Target, DUF1257 domain-containing protein from Oscillospiraceae: MSHLSKVQVAIRDIDVLGEALRAIGLRRIGEVAENYEFADTFNQCDVIAVNAVNRVMAFKFVDGEAELHSNLEPGDFEKTRDELLQKYAVLLLRKTVEQEGKFQVQEQETLPDGTVRIKVGRWV

Starting binder: MYFLEIEFEIVNNPNGGKPRFRVFKVNPSSEDDDDGREREDEKDEAELMEALKRAAAGERRRRRR

Predicted structure:
């Protein structure tokens, strides 16, 4: 049975979202085919991405935050969502550090529990 | 002159949570620490944290000119 998930996510930067999607292996597309399930819903979204088996994660921005729509199976959806949100936060940190210009990213590592540790530094 | 290093931990944040950044450590890497530099290090850290909060909320800090 087909399933459509809809959740609010704290994603506001579309460029960082696009980088995060690519980093976790999803490919952005402009639209799904007219005969694809939930095509009307997905094609109303601002950002549409597919995984390797052609399942969709699509994002509609409402008042500057994203509604995530997806037909990924339960389990896979939550895992992909969590991975995306973590990667988004990492990329947002890196972008912010670069834009502020005071600090440089020195190291990035993933700890055994999945936490990402990032060191930034500057001369004072 | 010394090198200031700040560590962030980014945890998995389920249920559509906001990015969470924890300042884990501020570590000067210079042997010639200045006692007054501790307050300036705290200001630099606070400025970065404010910029991260604004980026996460969709607001952008305007650059000084």
């Amino acid at each position: 049975m087909s399933h459509l998930s809809k959740v609010q996510v704290a994603i506001r930067d579309i460029d960082v979202l696009g980088e995060a999607l690519r980093a976790i292996g999803l490919r952005r597309i402009g639209e799904v085919a007219e005969n694809y399930e939930f095509a009307d819903t997905f094609n109303q979204c601002d950002v549409i991405a597919v995984n390797a088996v052609n399942r969709v994660m699509a994002f509609k921005f409402v008042d500057g935050e994203a509604e995530l729509h997806s037909n990924l199976e339960p389990g896979d959806f939550e895992k992909t969502r969590d991975e995306l949100l973590q990667k988004y936060a990492v990329l947002l940190l890196r972008k912010t550090v670069e834009q502020e210009g005071k600090f440089q990213v020195q190291e990035q590592e993933t700890l055994p529990d999945g936490t990402v540790r990032i060191k930034v530094g500057r001369w004072v | 002159m010394y090198f200031l290093e700040i560590e962030f931990e980014i945890v998995n944040n389920p249920n559509g949570g906001k990015p969470r950044f924890r300042v884990f450590k501020v570590n000067p890497s210079s042997e010639d620490d200045d006692d007054g530099r501790e307050r300036e290090d705290e200001k630099d850290e606070a400025e970065l944290m404010e910029a991260l909060k604004r980026a996460a909320a969709g607001e952008r800090r305007r650059r000084r000119r």

All structures and effects on binding were computed, and none was measured.

## Design 1

Y2K + E5R + I6L was predicted to leave binding about unchanged from the starting parent sequence. On the binder's first strand, R5 put a positive charge beside target K119, and L6 lost the packing of I6 against target F103. Positions 2 and 6 kept their backbone hydrogen bonds to target V124 and V120, so the preserved strand pairing may have cushioned the changes.

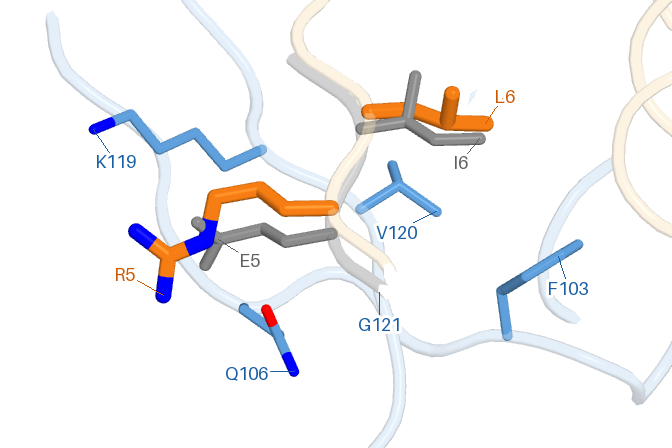
I6L and E5R near target F103, K119 and V120, with old side chains gray, new ones orange and target residues blue. Here and below, any dashes link polar atoms that lie close in one sampled model; a bond that most other predictions lack is treated as absent in the text.

## Design 2

E7V + E9L + A56L ranked about level with the parent sequence. The binder strand gave up salt bridges to target K119 and R117, but V7 and L9 packed against those residues, whose long side chains offer nonpolar surface. In the helix, L56 reached target L92. The added packing may have offset the lost charge pairs.

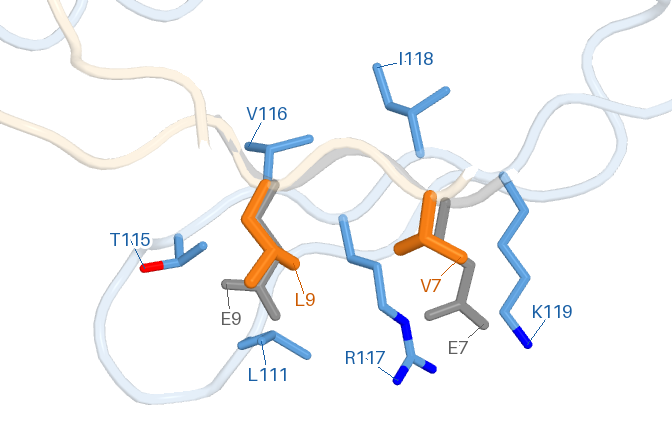
E9L and E7V beside target T115, R117 and K119.

## Design 3

No real change in affinity was expected from A51S + A57E. In the binder helix, S51 hydrogen-bonded to target E100, where alanine had packed. E57 lost the backbone hydrogen bond to target R12 and only grazed target A10, forming no salt bridge.

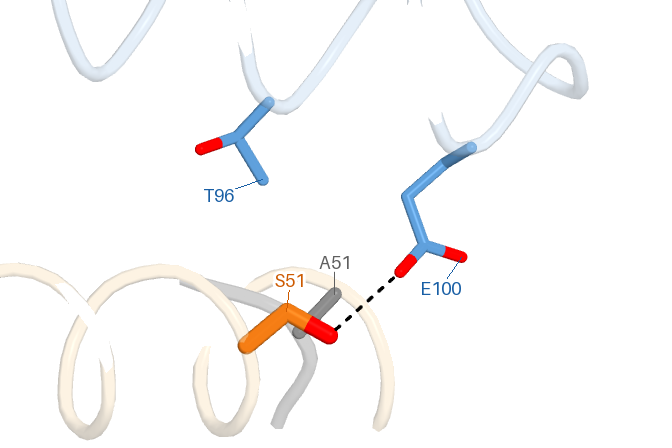
A51S with target T96 and E100.

## Design 4

I6T + N13D was predicted to impair binding. The complex could not be modelled reliably, so the new contacts were unknown. Binder I6 had rested on target F103, while loop residue N13 had no stable partner. A smaller, polar threonine may have suited that hydrophobic site less well than isoleucine or leucine, but N13D could also have been responsible.

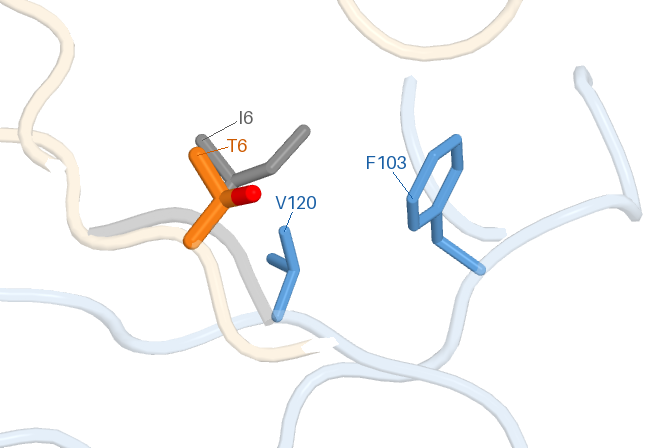
I6T near target F103 and V120.

## Design 5

F3M made no appreciable difference to predicted binding. Methionine covered the same target residues as phenylalanine: Q106, G121, R122 and W123. A sizeable nonpolar side chain seemed sufficient at this strand position, even without a ring.

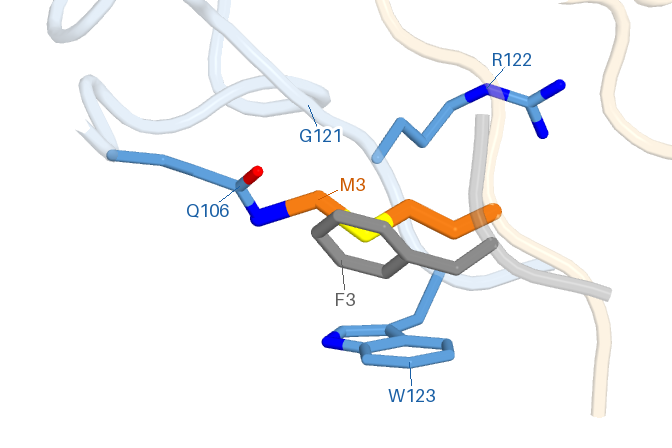
F3M against target Q106, G121, R122 and W123.

## Design 6

V11L + F21L + L48W ranked much the same as the parent sequence. Binder L11 packed against target T115, while L21, on the second strand, lost the contacts of F21 with target A89 and L93. The binder shifted, with helix residue W48 meeting target L93 where leucine had met F103. Salt bridges from binder D44 to target R122 and binder E47 to target K102 disappeared, perhaps balanced by new hydrophobic contacts.

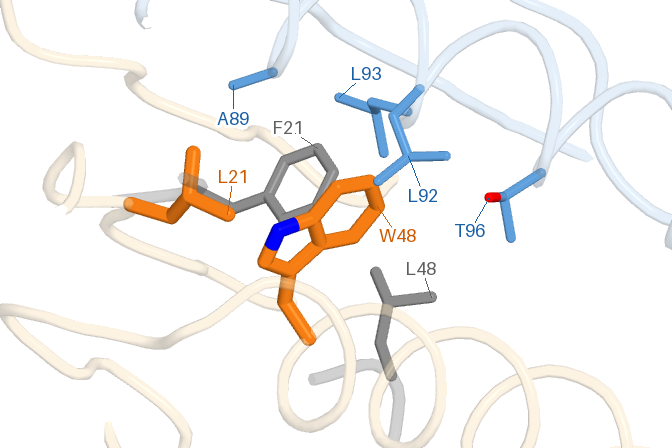
L48W and F21L near target A89, L93 and T96, with the old binder laid onto the new pose.

## Design 7

I10W + N12Y was expected to reduce affinity, and gave no dependable model of the complex. Binder I10 had nestled against A89 and V90 of the target helix while pairing with the target strand at V116. Tryptophan may have been too bulky there, although its effect could not be separated from that of tyrosine in the adjoining loop.

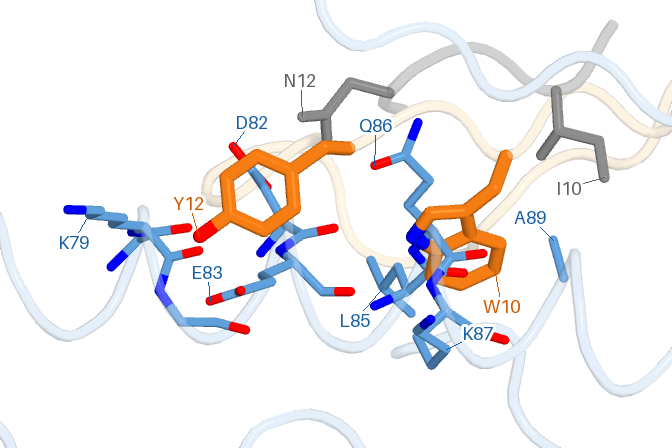
I10W and N12Y near target D82, Q86 and A89, with the variant laid onto the earlier design's pose.

## Design 8

With N12L + E47A + A51D, predicted binding held steady. Binder L12 packed against target Q86, which asparagine had only brushed. In the helix, A47 lost the salt bridge to target K102, and D51 made little contact with target E100. Those helix contacts were either dispensable or compensated by the loop.

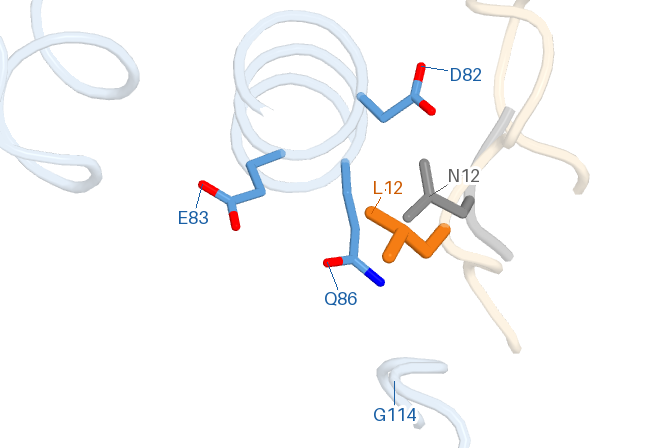
N12L near target D82, Q86 and G114.

## Design 9

A57Y was predicted to improve binding and became the parent sequence. At the end of the binder helix, tyrosine only skimmed target R12, and the backbone hydrogen bond made by alanine was lost. Binder L48 gained packing against target E100, hinting at a small adjustment of the helix, but the contacts did not clearly explain the gain.

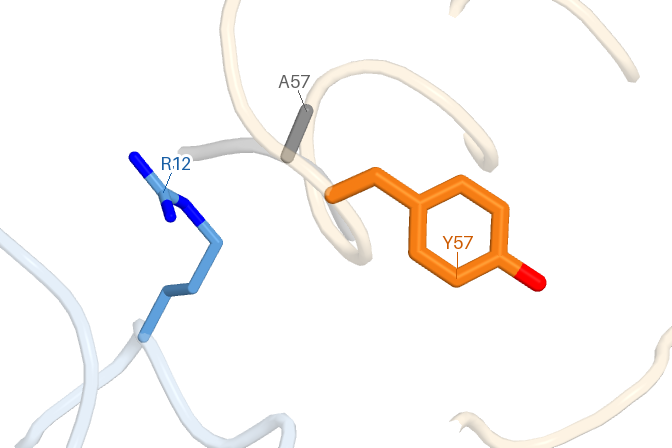
A57Y next to target R12.

## Design 10

I10V ranked alongside the new parent sequence, which was retained. Binder V10 kept the backbone pairing with target V116 and the contact with V90, but no longer reached A89 or L93. A slightly smaller branched side chain apparently sufficed. Elsewhere, binder D41 formed a salt bridge with target R122.

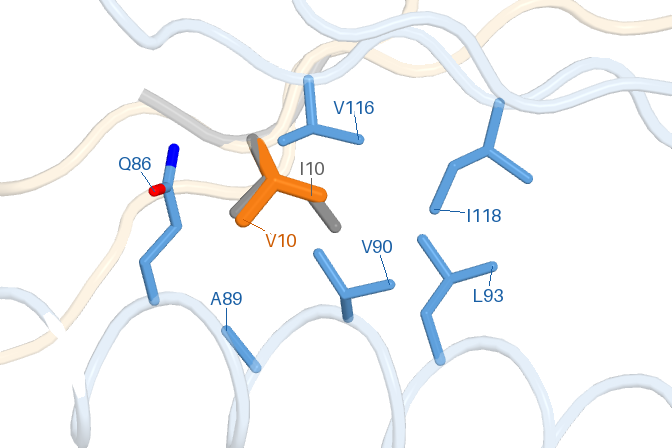
I10V among target A89, V90, L93 and V116.

## Design 11

E7D + N13K + P14S was expected to enhance affinity, and all three mutations were carried forward. Binder P14 had made a backbone hydrogen bond to target R81. S14 instead bonded to target D82 through both backbone and side chain and packed against L85, while binder G17 gained a backbone hydrogen bond with target A10. D7 lost its packing on target R117 and K119, and K13 hardly engaged D82. Better anchoring of the loop was a plausible cause, though no mutation was tested alone.

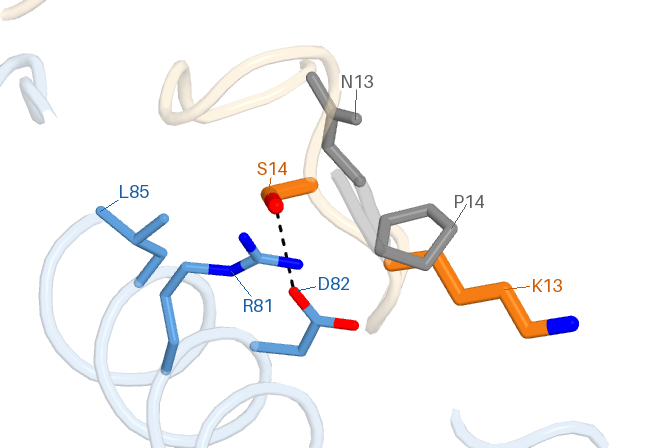
P14S and N13K beside target R81, D82 and L85.

## Design 12

I10A + F21I + L52V ranked far worse than the parent sequence. Alanine at binder position 10 lost both the packing on target Q86, A89 and V90 and the backbone pairing with V116. Binder I21 and V52 each met target L93, but the pose shifted and binder Y2 came away from target V124. Shrinking three hydrophobic side chains together probably left too little to hold the strand in place.

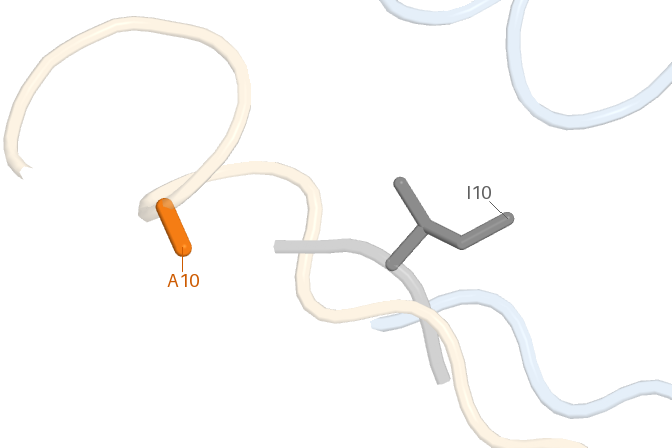
I10A, with the old binder laid onto the new pose and no target residue close enough to be drawn.

## Design 13

A large improvement in binding was predicted for N12P + A56L, which became the parent sequence. Binder P12 packed against target G114 and T115, where asparagine had contacted Q86 and G114. L56 packed against target L92, which alanine had scarcely reached. Binder I10 also gained target I118, and binder Y57 settled against target A10. Proline may have stiffened the loop in a favorable shape. A56L had brought no net gain in design 2, but its background and accompanying mutations differed, so the credit remained shared.

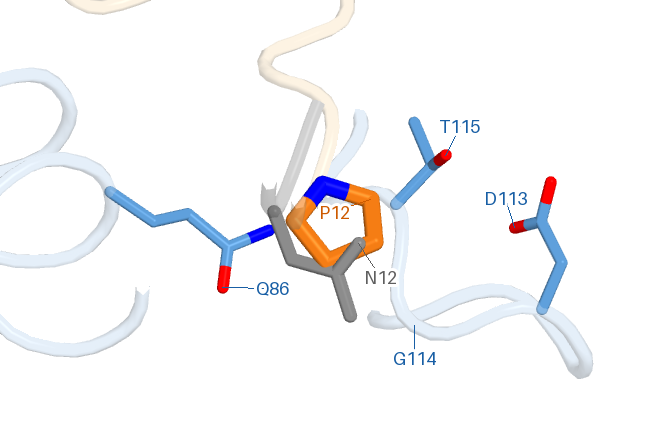
N12P near target Q86, G114 and T115.

## Design 14

Y57G was predicted to impair binding. Glycine lost the packing of binder Y57 against target A10 and made only glancing contact with R12. It also tends to loosen helices. Together with design 9, this suggested that the large tyrosine side chain was useful here.

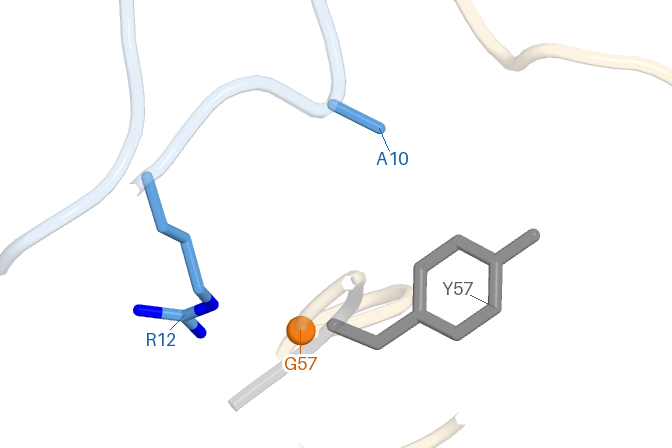
Y57G with target A10 and R12.

## Design 15

Lower affinity was expected for D41H + A51K. In the binder helix, H41 traded the salt bridge with target R122 for packing against V124. K51 lay against target E100 without forming a salt bridge, and binder F21 and Y57 lost their contacts with target A89 and A10, respectively. The missing charge pair may have mattered, or lysine may have crowded a site where smaller residues had been tolerated.

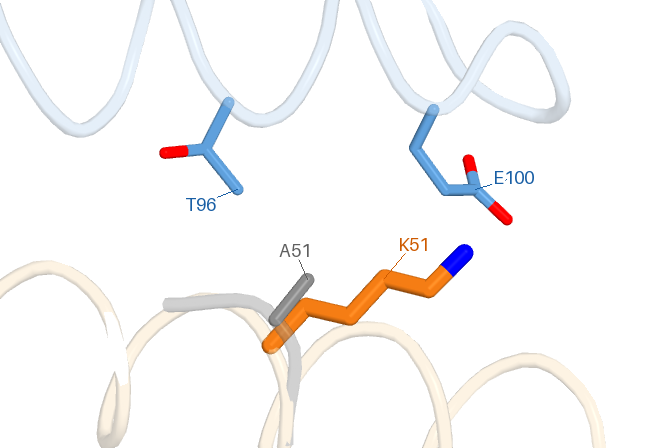
A51K near target T96 and E100.

## Design 16

L4V + D41M + G58E ranked far below the parent sequence. Binder V4 kept its backbone hydrogen bond to target R122 but no longer packed against that residue or F103. M41 lost the salt bridge to R122, although binder E40 formed one instead, and E58 remained at the fringe of target R12. Reduced hydrophobic cover of F103 and the removal of D41 were both plausible causes.

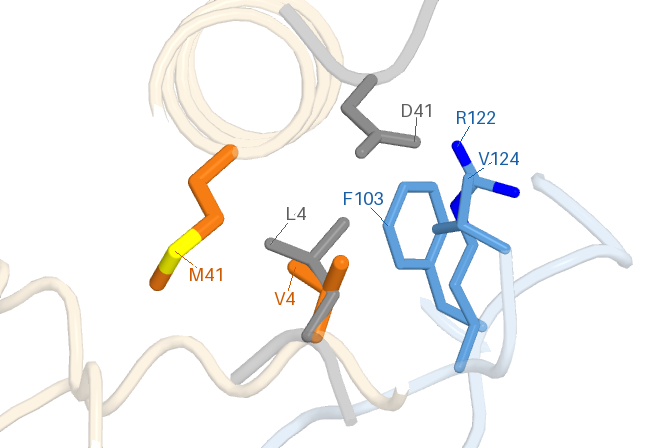
L4V and D41M near target F103, R122 and V124.

## Final sequence

Design 13 was the best overall and ranked far better than the starting binder. It carried E7D + N12P + N13K + P14S + A56L + A57Y.

Final binder: MYFLEIDFEIVPKSNGGKPRFRVFKVNPSSEDDDDGREREDEKDEAELMEALKRALYGERRRRRR

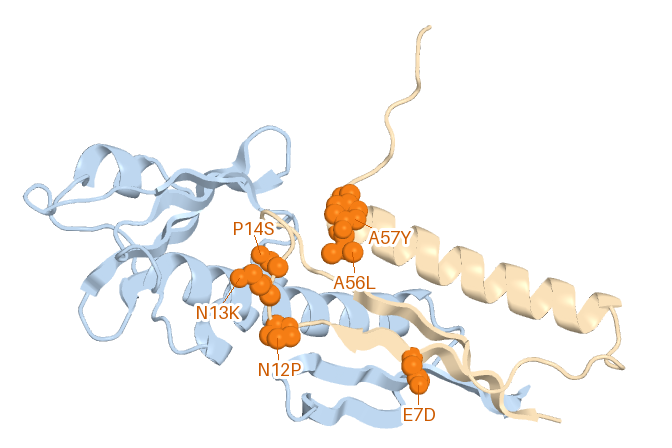
The whole final complex, with the target pale blue, the binder pale orange and side chains that differ from the start as orange spheres.

The predictions favored a binder strand pairing through positions 2, 4, 6, 8 and 10 with the target strand from V124 to V116. Hydrophobic side chains supported it: binder L4 and I6 against target F103, F8 against L93, and isoleucine or valine at position 10 against V90. The binder helix added L48, L52 and L56 along target F103, L93 and L92, with Y57 against target A10. Acidic binder residues D41 and D44 complemented target R122, with D44 also reaching K102. In the binder loop, the favored combination placed proline at 12 against target G114 and T115, and serine at 14 bonding to target D82.

The predictions disfavored glycine at binder position 57. They also disfavored designs with tryptophan or alanine at 10, threonine at 6, valine at 4, lysine at 51 or a replacement for D41, although each of these came with other mutations and none was isolated as the cause.